The target was an SKP1-like protein from fabids, possibly a single domain of it.

Target sequence: MSSAKKITLKSSDGEAFEVDEAVALESQTIKHMIEDDCADSGIPLPNVTSKILAKVIEYCKKHVEAANPEDKPSEDDLKAWDADFVKVDQATLFDLILVQHLHDIQFHCSTLLFSLCLFSSSVHII

Starting binder, the first baseline: RSRRLRRLIRRIRRKIRRIRRRYERMKPHSFEGREKKRLVLFLNDIIEEFLASDKVTVREAEVALKIVDDLEDPDITVDEVVDLHNKVKKAALQ

The predicted pose of the binder on its target:
Amino acid sequence: MSSAKKITLKSSDGEAFEVDEAVALESQTIKHMIEDDCADSGIPLPNVTSKILAKVIEYCKKHVEAANPEDKPSEDDLKAWDADFVKVDQATLFDLILVQHLHDIQFHCSTLLFSLCLFSSSVHII
Amino acid sequence: RSRRLRRLIRRIRRKIRRIRRRYERMKPHSFEGREKKRLVLFLNDIIEEFLASDKVTVREAEVALKIVDDLEDPDITVDEVVDLHNKVKKAALQ
């Protein structure tokens, strides 16, 4: 296992995504699979379509980049980015929430609050 | 609120509490077990919030009961819980 190695993630609809290992480690489920040497032929992610996986990778890349110690003012920018990231349709939001719980990706508190607020509004329409 | 609706909601809430107690105390060792626990507890919480609405109908409560009955099965698979999540998603979107 090499920290410089690319990790291949395979969506449920059959697309492969190559990401830096640091990006993949944002998921505790994927981290565990890497630690168990289960990444050699790509890591299949059940119940995550390519559209949704692309969005998850975008989030994880942003947060890996933001962890560089040189950019303290980026904390406010990162919060604004996260708020913008969840400005998606409700179907995409439900799919992102599913991925969060299936693959143990910790979205920030503001993302979770948006999800709960939007869900509560949608349920009342039914 | 009708008496039928109140009885349905109480029955569903009792099942929700049983599911929560079961899963909160579990410490699964497999990937699939941990995934199942996280998703079941989340979906259980979604349904509980849905039932707190003043606008819940008898038909909607009957659908919620069916979903909670499936969640209560200790042998439910992750794929089956995902299917239930998608049913809730469709109901929320129309």

Every structure and every effect on binding below was computed by a prediction model, not measured, and real binding may differ.

What R38Y, F42L and E60Q did together, basically, was reduce predicted binding. The baseline stayed as it was. In it, the binder's Arg38, on helix 2, hydrogen-bonded to the backbone of the target's His101 and Leu102 and formed a salt bridge with the target's Asp104. Phe42, also on helix 2, lay against Ile97 and His101, and Glu60, on helix 3, touched Ile126. The model could not place the mutant reliably, so its new contacts are unknown. Tyrosine has no positive charge to offer Asp104, which may have contributed, but the three changes could not be separated.

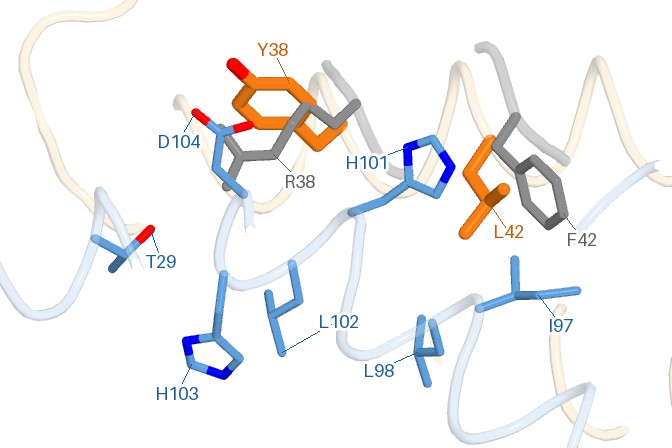
Close-up of R38Y and F42L near the target's Ile97, His101, Leu102 and Asp104, with old side chains in gray, new ones in orange and target residues in blue. Throughout, dashed lines are the polar contacts of just the one model drawn; some don't hold up in repeat predictions, and the text doesn't count them.

Logged S53I. Predicted affinity for the target: maintained, with the baseline kept. Ser53 sat in a binder loop, only grazing the target's His124. Isoleucine made a fuller contact with that histidine, probably because it is larger and more greasy. Elsewhere, the binder's Glu60 lost its contact with the target's Ile126, so one gain came with one loss.

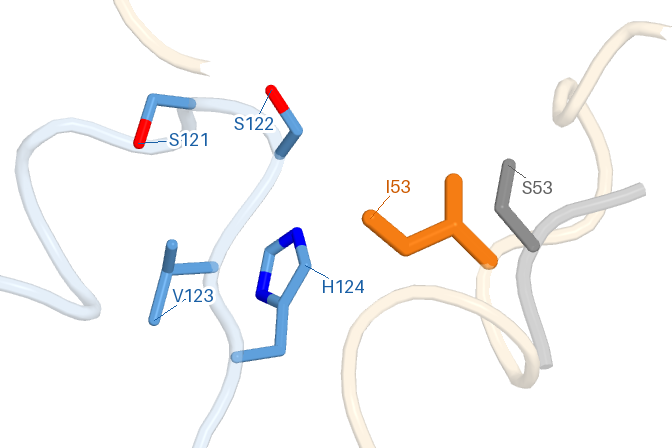
Close-up of S53I beside the target's Ser121, Ser122, Val123 and His124.

For binding to the target, R38N was predicted to be inconsequential, and the baseline was retained. Asparagine kept a hydrogen bond to the backbone of the target's His101 and still rested on that residue, but the bond to Leu102 and the salt bridge with Asp104 were gone. The remaining polar contact may have been enough to hold binding level. Farther off, the binder's Phe50 gained the target's Ser122, while Val82 lost Leu98.

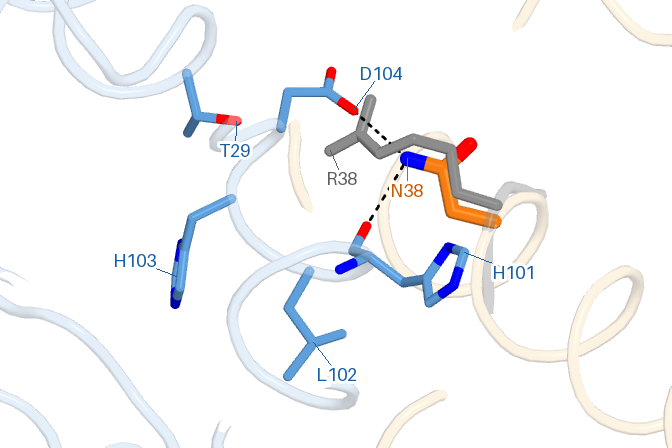
Close-up of R38N with the target's His101, Leu102 and Asp104.

For E35D, the model expected binding to hold, so the baseline did not move. Glu35, on helix 2, lay against the target's Leu102, and the aspartate did the same. The change shortened the side chain but preserved its negative charge, which may be why so little happened. The binder's Val88 picked up the target's Phe94, and Glu60 let go of Ile126.

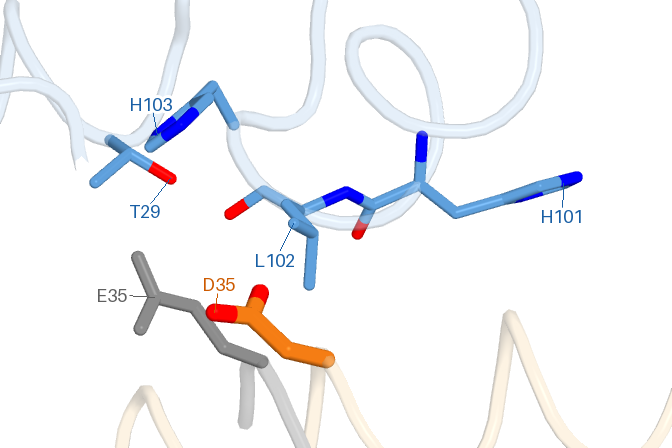
Close-up of E35D near the target's His101, Leu102 and His103.

What F50V did, basically, was leave predicted binding as it was, and the baseline carried on unchanged. Phe50, toward the end of helix 2, had no lasting contact with the target, and neither did the valine that replaced it. With no steady contact to lose, trimming an aromatic ring there probably cost little.

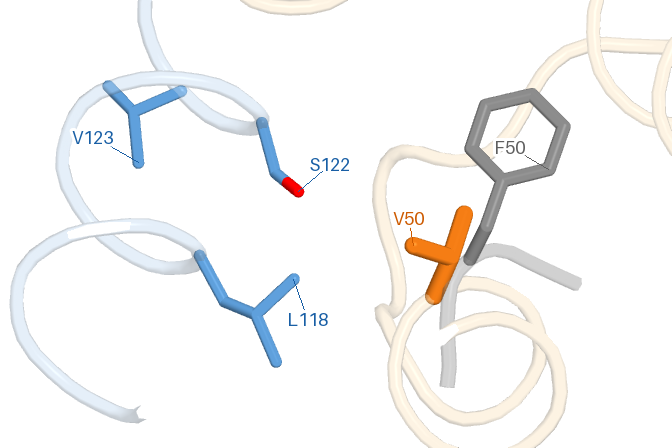
Close-up of F50V with the target's Leu118, Ser122 and Val123.

Logged R38S, E49T and V82S as one mutant. Predicted affinity for the target: worsened, and the baseline remained. Before the changes, Arg38 held the backbone of the target's His101 and Leu102 and paired with Asp104. Glu49, on helix 2, made only a faint contact with Ser120, while Val82, on helix 4, nestled against Asn47, Leu98 and Leu102. No dependable placement came out for the mutant. Serine is smaller and more polar than valine, a plausible handicap beside two leucines, though this mutant alone could not assign the loss.

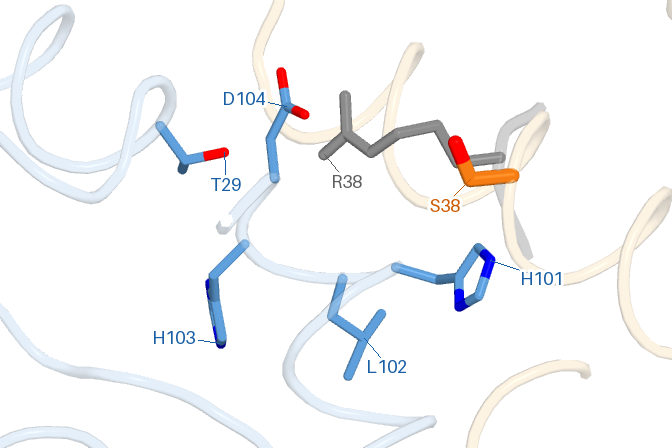
Close-up of R38S laid onto the earlier design's pose, with the target's His101, Leu102 and Asp104.

For binding to the target, R38V was predicted to be harmful. The baseline was kept. This was a single change, so the loss belonged to it. Arginine had given the target's His101 and Leu102 backbone hydrogen bonds and Asp104 an opposite charge; valine's side chain can do neither. That probably explains the drop, and it fits with asparagine, still polar, having held level at the same position. The mutant's own pose was too uncertain to read.

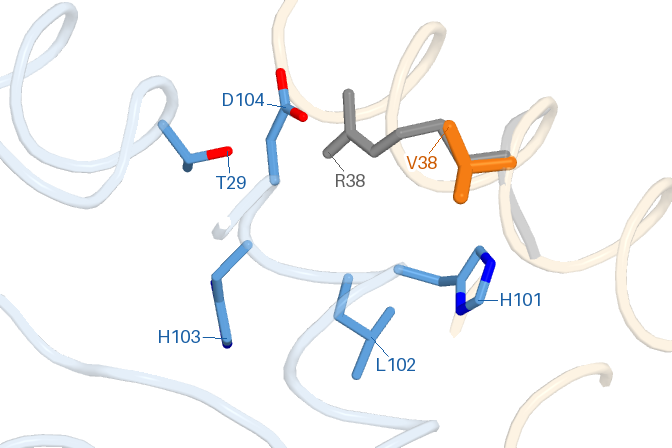
Close-up of R38V laid onto the earlier design's pose, with the target's His101, Leu102 and Asp104.

For K89M, the model expected binding to fall, and the baseline stood. Lys89, on helix 4, rested on the target's Ala91 and Phe94 and formed a salt bridge with Asp95. Methionine is also long and flexible but carries no charge, so losing the partner for Asp95 is the likeliest cause. How the methionine itself would sit was left unresolved.

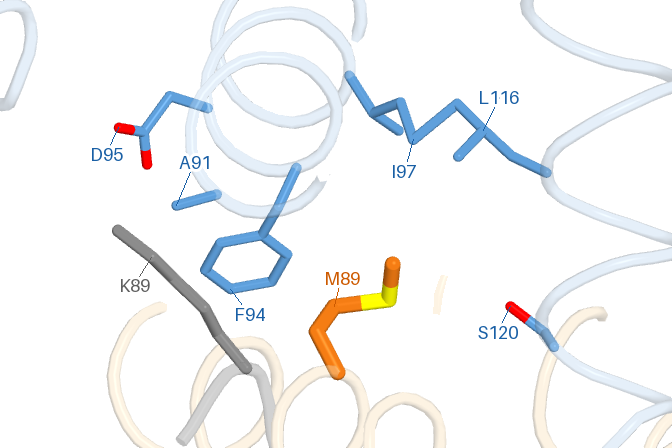
Close-up of K89M near the target's Ala91, Phe94 and Asp95.

What R34L, R38Q and A92L did as a set, basically, was reduce predicted binding, so the baseline was not replaced. Arg34, on helix 2, had no steady contact with the target. Arg38 made its usual bonds to His101, Leu102 and Asp104, and Ala92, on helix 4, touched Phe94. The mutant could not be positioned with any confidence. Glutamine is polar but uncharged, so the salt bridge with Asp104 could not have survived, yet the blame could not be divided among the three changes.

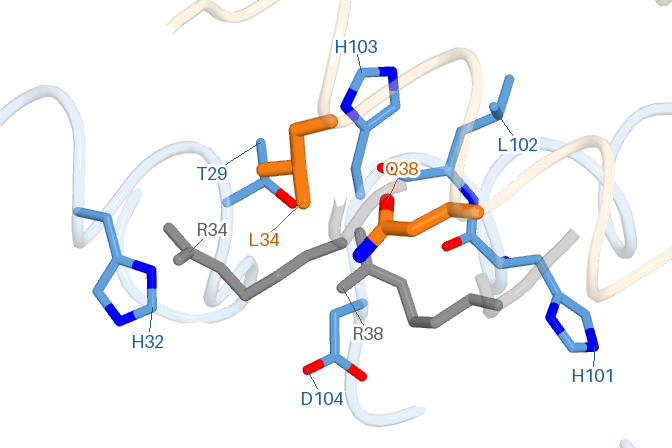
Close-up of R38Q and R34L with the target's Thr29, His32, His101, Leu102 and Asp104.

Logged V82S. Predicted affinity for the target: worsened, leaving the baseline in place. Here the change stood alone. Val82 had filled a spot against the target's Asn47, Leu98 and Leu102, and serine offers less greasy surface to the two leucines, which probably accounts for the loss. The new contacts could not be read, as the model was unsure of the pose.

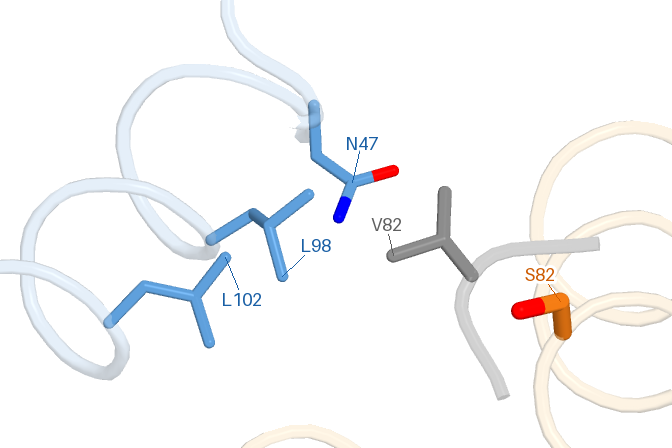
Close-up of V82S with the target's Asn47, Leu98 and Leu102.

For binding to the target, the combination of F31L, I46L and K89F was predicted to be harmful, and the baseline held its place. Phe31, on helix 2, had lain against the target's His32; Ile46, on the same helix, had no steady partner; Lys89 had paired with Asp95. Phenylalanine cannot supply the charge that Asp95 had been matched with, a likely contributor given the result for K89M. Still, the changes came together and the mutant's placement was unreliable.

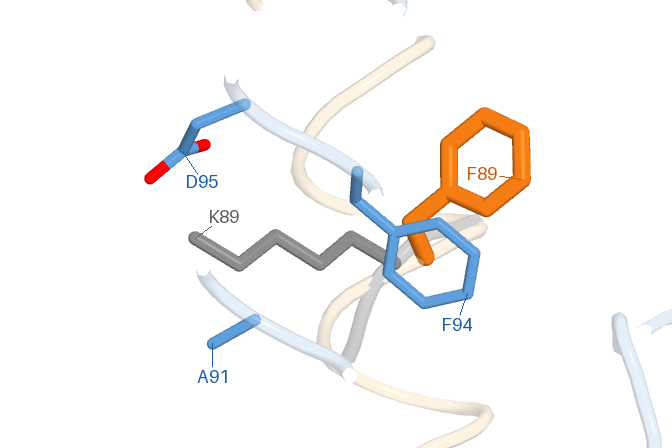
Close-up of K89F near the target's Ala91, Phe94 and Asp95.

For E35Q, the model expected binding to rise, and by a large margin. This mutant became the new baseline. Gln35 kept Glu35's contact with the target's Leu102 and added a hydrogen bond to that residue's backbone. Swapping a negative charge for a neutral, polar amide probably suited this spot; aspartate, which kept the charge, had brought no gain. The binder's Val63 also gained Ile126 and Val88 gained Phe94, although Arg38 lost its salt bridge with Asp104.

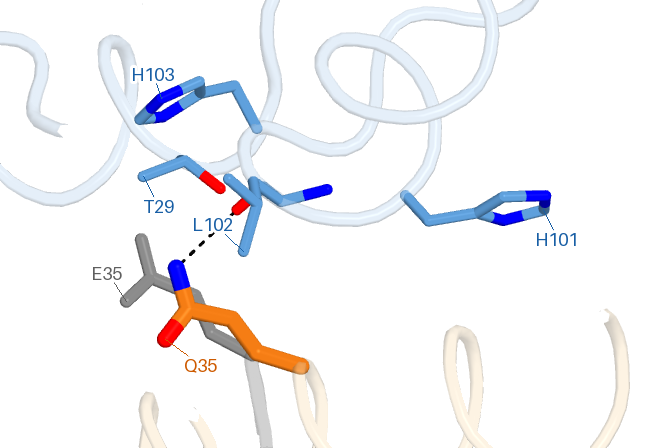
Close-up of E35Q with the target's His101, Leu102 and His103.

What F42L did, basically, was boost predicted binding, and it was carried forward into the baseline. Phe42 had touched the target's Ile97, His101 and Phe114; leucine kept the first two and gave up Phe114. Meanwhile the binder's Arg38 regained its hydrogen bond to Leu102's backbone and its salt bridge with Asp104. Those recovered polar contacts may have outweighed the losses, which included Ile46's contact with Leu118 and Val82's with Leu102.

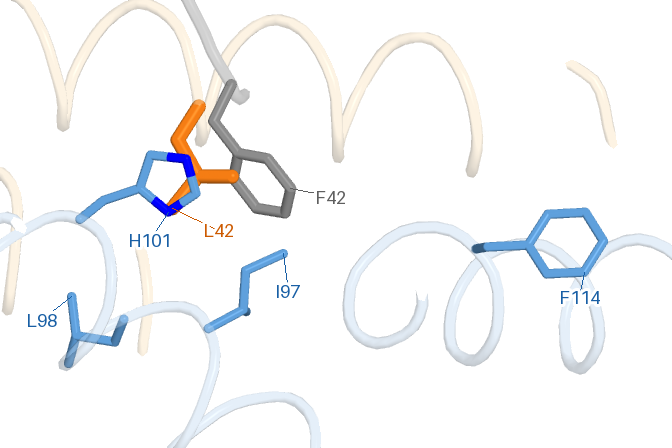
Close-up of F42L near the target's Ile97, His101 and Phe114.

Logged F31E, K55G and A92I together. Predicted affinity for the target: maintained, with no update to the baseline. Glu31 stayed against the target's Thr29 and hydrogen-bonded to Thr29 and His32. Gly55, in a loop, lost Lys55's contact with Val123, as expected without a side chain. Ile92 left Phe94 and only brushed Val123. The binder's Asp79 gained a hydrogen bond to Asn47, but His85 lost both its bond to Phe94's backbone and its contact with that ring. Gains and losses may have cancelled out.

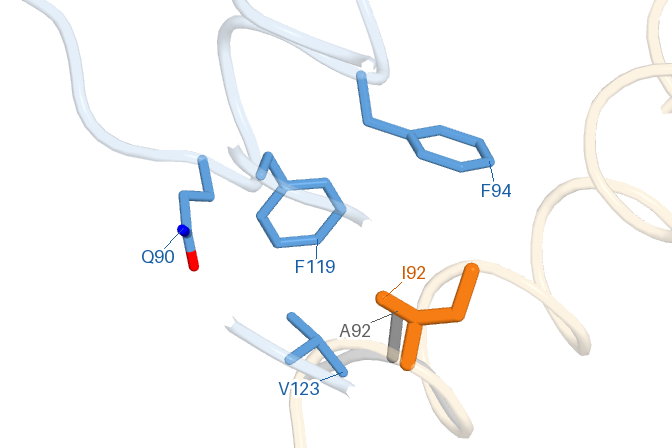
Close-up of A92I with the target's Gln90, Phe94, Phe119 and Val123.

For binding to the target, F31L, H85Y and A92I in one mutant were predicted to be beneficial, and all three entered the baseline. Leu31 stayed on the target's Thr29. Tyr85, on helix 4, preserved the hydrogen bond to Phe94's backbone and the contacts with Phe94 and Leu98. Ile92 remained on Phe94, where its larger greasy side chain may have helped. The binder's Leu39 gained Leu98, Asp79 gained a bond to Asn47, and Leu93 gained Phe94, while Val88 lost Phe94. Which change mattered most was not isolated.

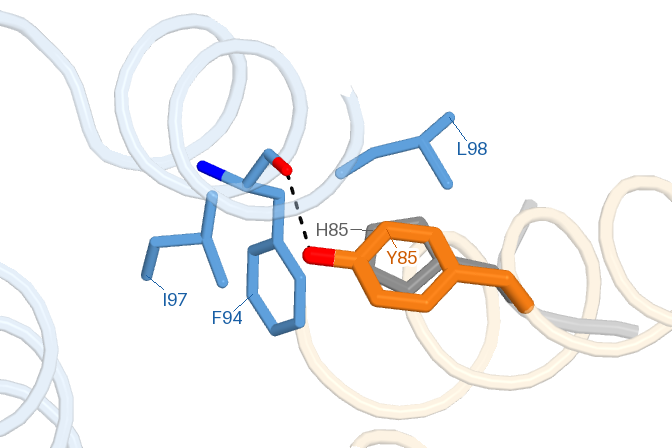
Close-up of H85Y near the target's Phe94, Ile97 and Leu98.

For L31I, V82L and K89F combined, the model expected binding to fall, and steeply. The baseline was left alone. Leu31 had touched the target's Thr29, Val82 had sat on Asn47 and Leu98, and Lys89 had kept its salt bridge with Asp95. Losing that positive charge again looked like a probable factor, but the shares of the other two changes were unknown, and no trustworthy pose emerged.

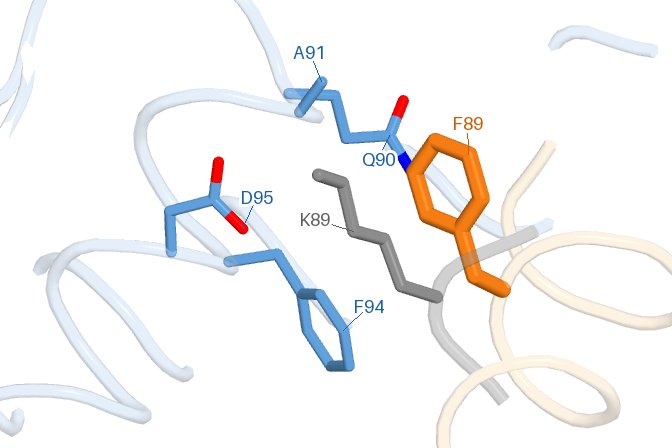
Close-up of K89F with the target's Gln90, Ala91, Phe94 and Asp95.

What Y85W did, basically, was reduce predicted binding, and the baseline was untouched. Tryptophan kept the contacts with the target's Phe94 and Leu98 and added Ile97, but the hydrogen bond to Phe94's backbone disappeared. Losing that bond probably outweighed the extra aromatic surface. The binder's Leu93 also came away from Phe94.

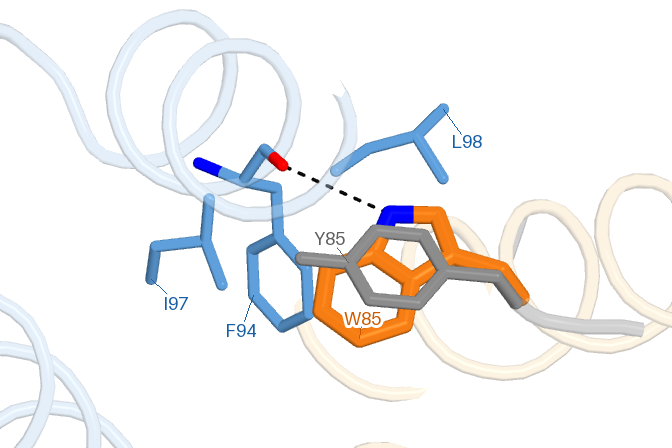
Close-up of Y85W near the target's Phe94, Ile97 and Leu98.

Logged V82Y. Predicted affinity for the target: worsened, so the baseline was not changed. Tyr82 still touched the target's Asn47 and Leu98, just as Val82 had, but the binder's Asp79 lost its hydrogen bond to Asn47. The bulkier ring may have disturbed that neighboring bond.

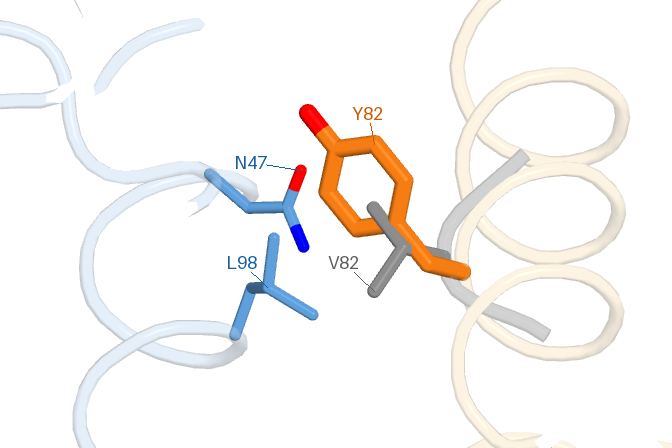
Close-up of V82Y with the target's Asn47 and Leu98.

The overall best was therefore the mutant that brought in F31L, H85Y and A92I on top of E35Q and F42L. It was predicted to bind far better than the starting design.

Final binder: RSRRLRRLIRRIRRKIRRIRRRYERMKPHSLEGRQKKRLVLLLNDIIEEFLASDKVTVREAEVALKIVDDLEDPDITVDEVVDLYNKVKKAILQ

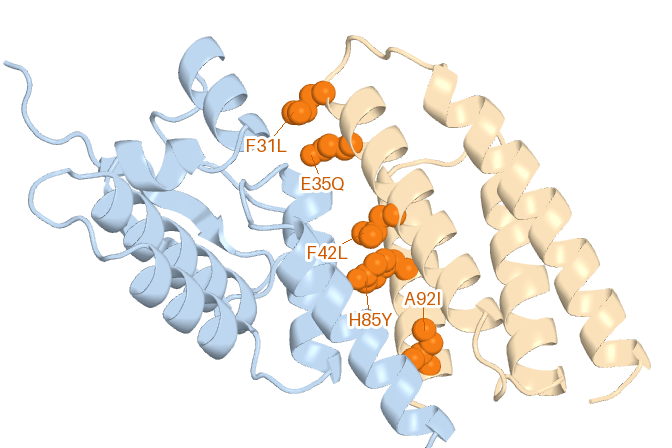
The whole final complex, with the target in pale blue, the binder in pale orange and the side chains that differ from the start as orange spheres.

Taken together, the predictions favored a binder with two helices, 2 and 4, lying on the target's helical surface, and with polar groups placed among greasy ones. Position 35 wanted a neutral, polar glutamine that reached Leu102's backbone; acidic side chains there did less. Position 38 needed a polar side chain able to bond to the backbone near His101. Arginine also paired with Asp104, asparagine was tolerated, and valine was not. Position 89 favored a positive charge opposite Asp95, and uncharged methionine was predicted to cost binding.

Position 82 suited a compact, greasy valine against Asn47 and Leu98: serine and tyrosine both fared worse, and leucine was tried only in a losing combination. Position 85 called for an aromatic side chain that could also bond to Phe94's backbone, as tyrosine did and tryptophan did not. At position 42, leucine improved on phenylalanine once glutamine was at 35. Leucine at 31 and isoleucine at 92 belonged to the best design, but their separate worth remained unsettled. The main things to avoid were stripping the charge at 89, removing all polarity at 38, and putting a small polar or bulky aromatic side chain at 82.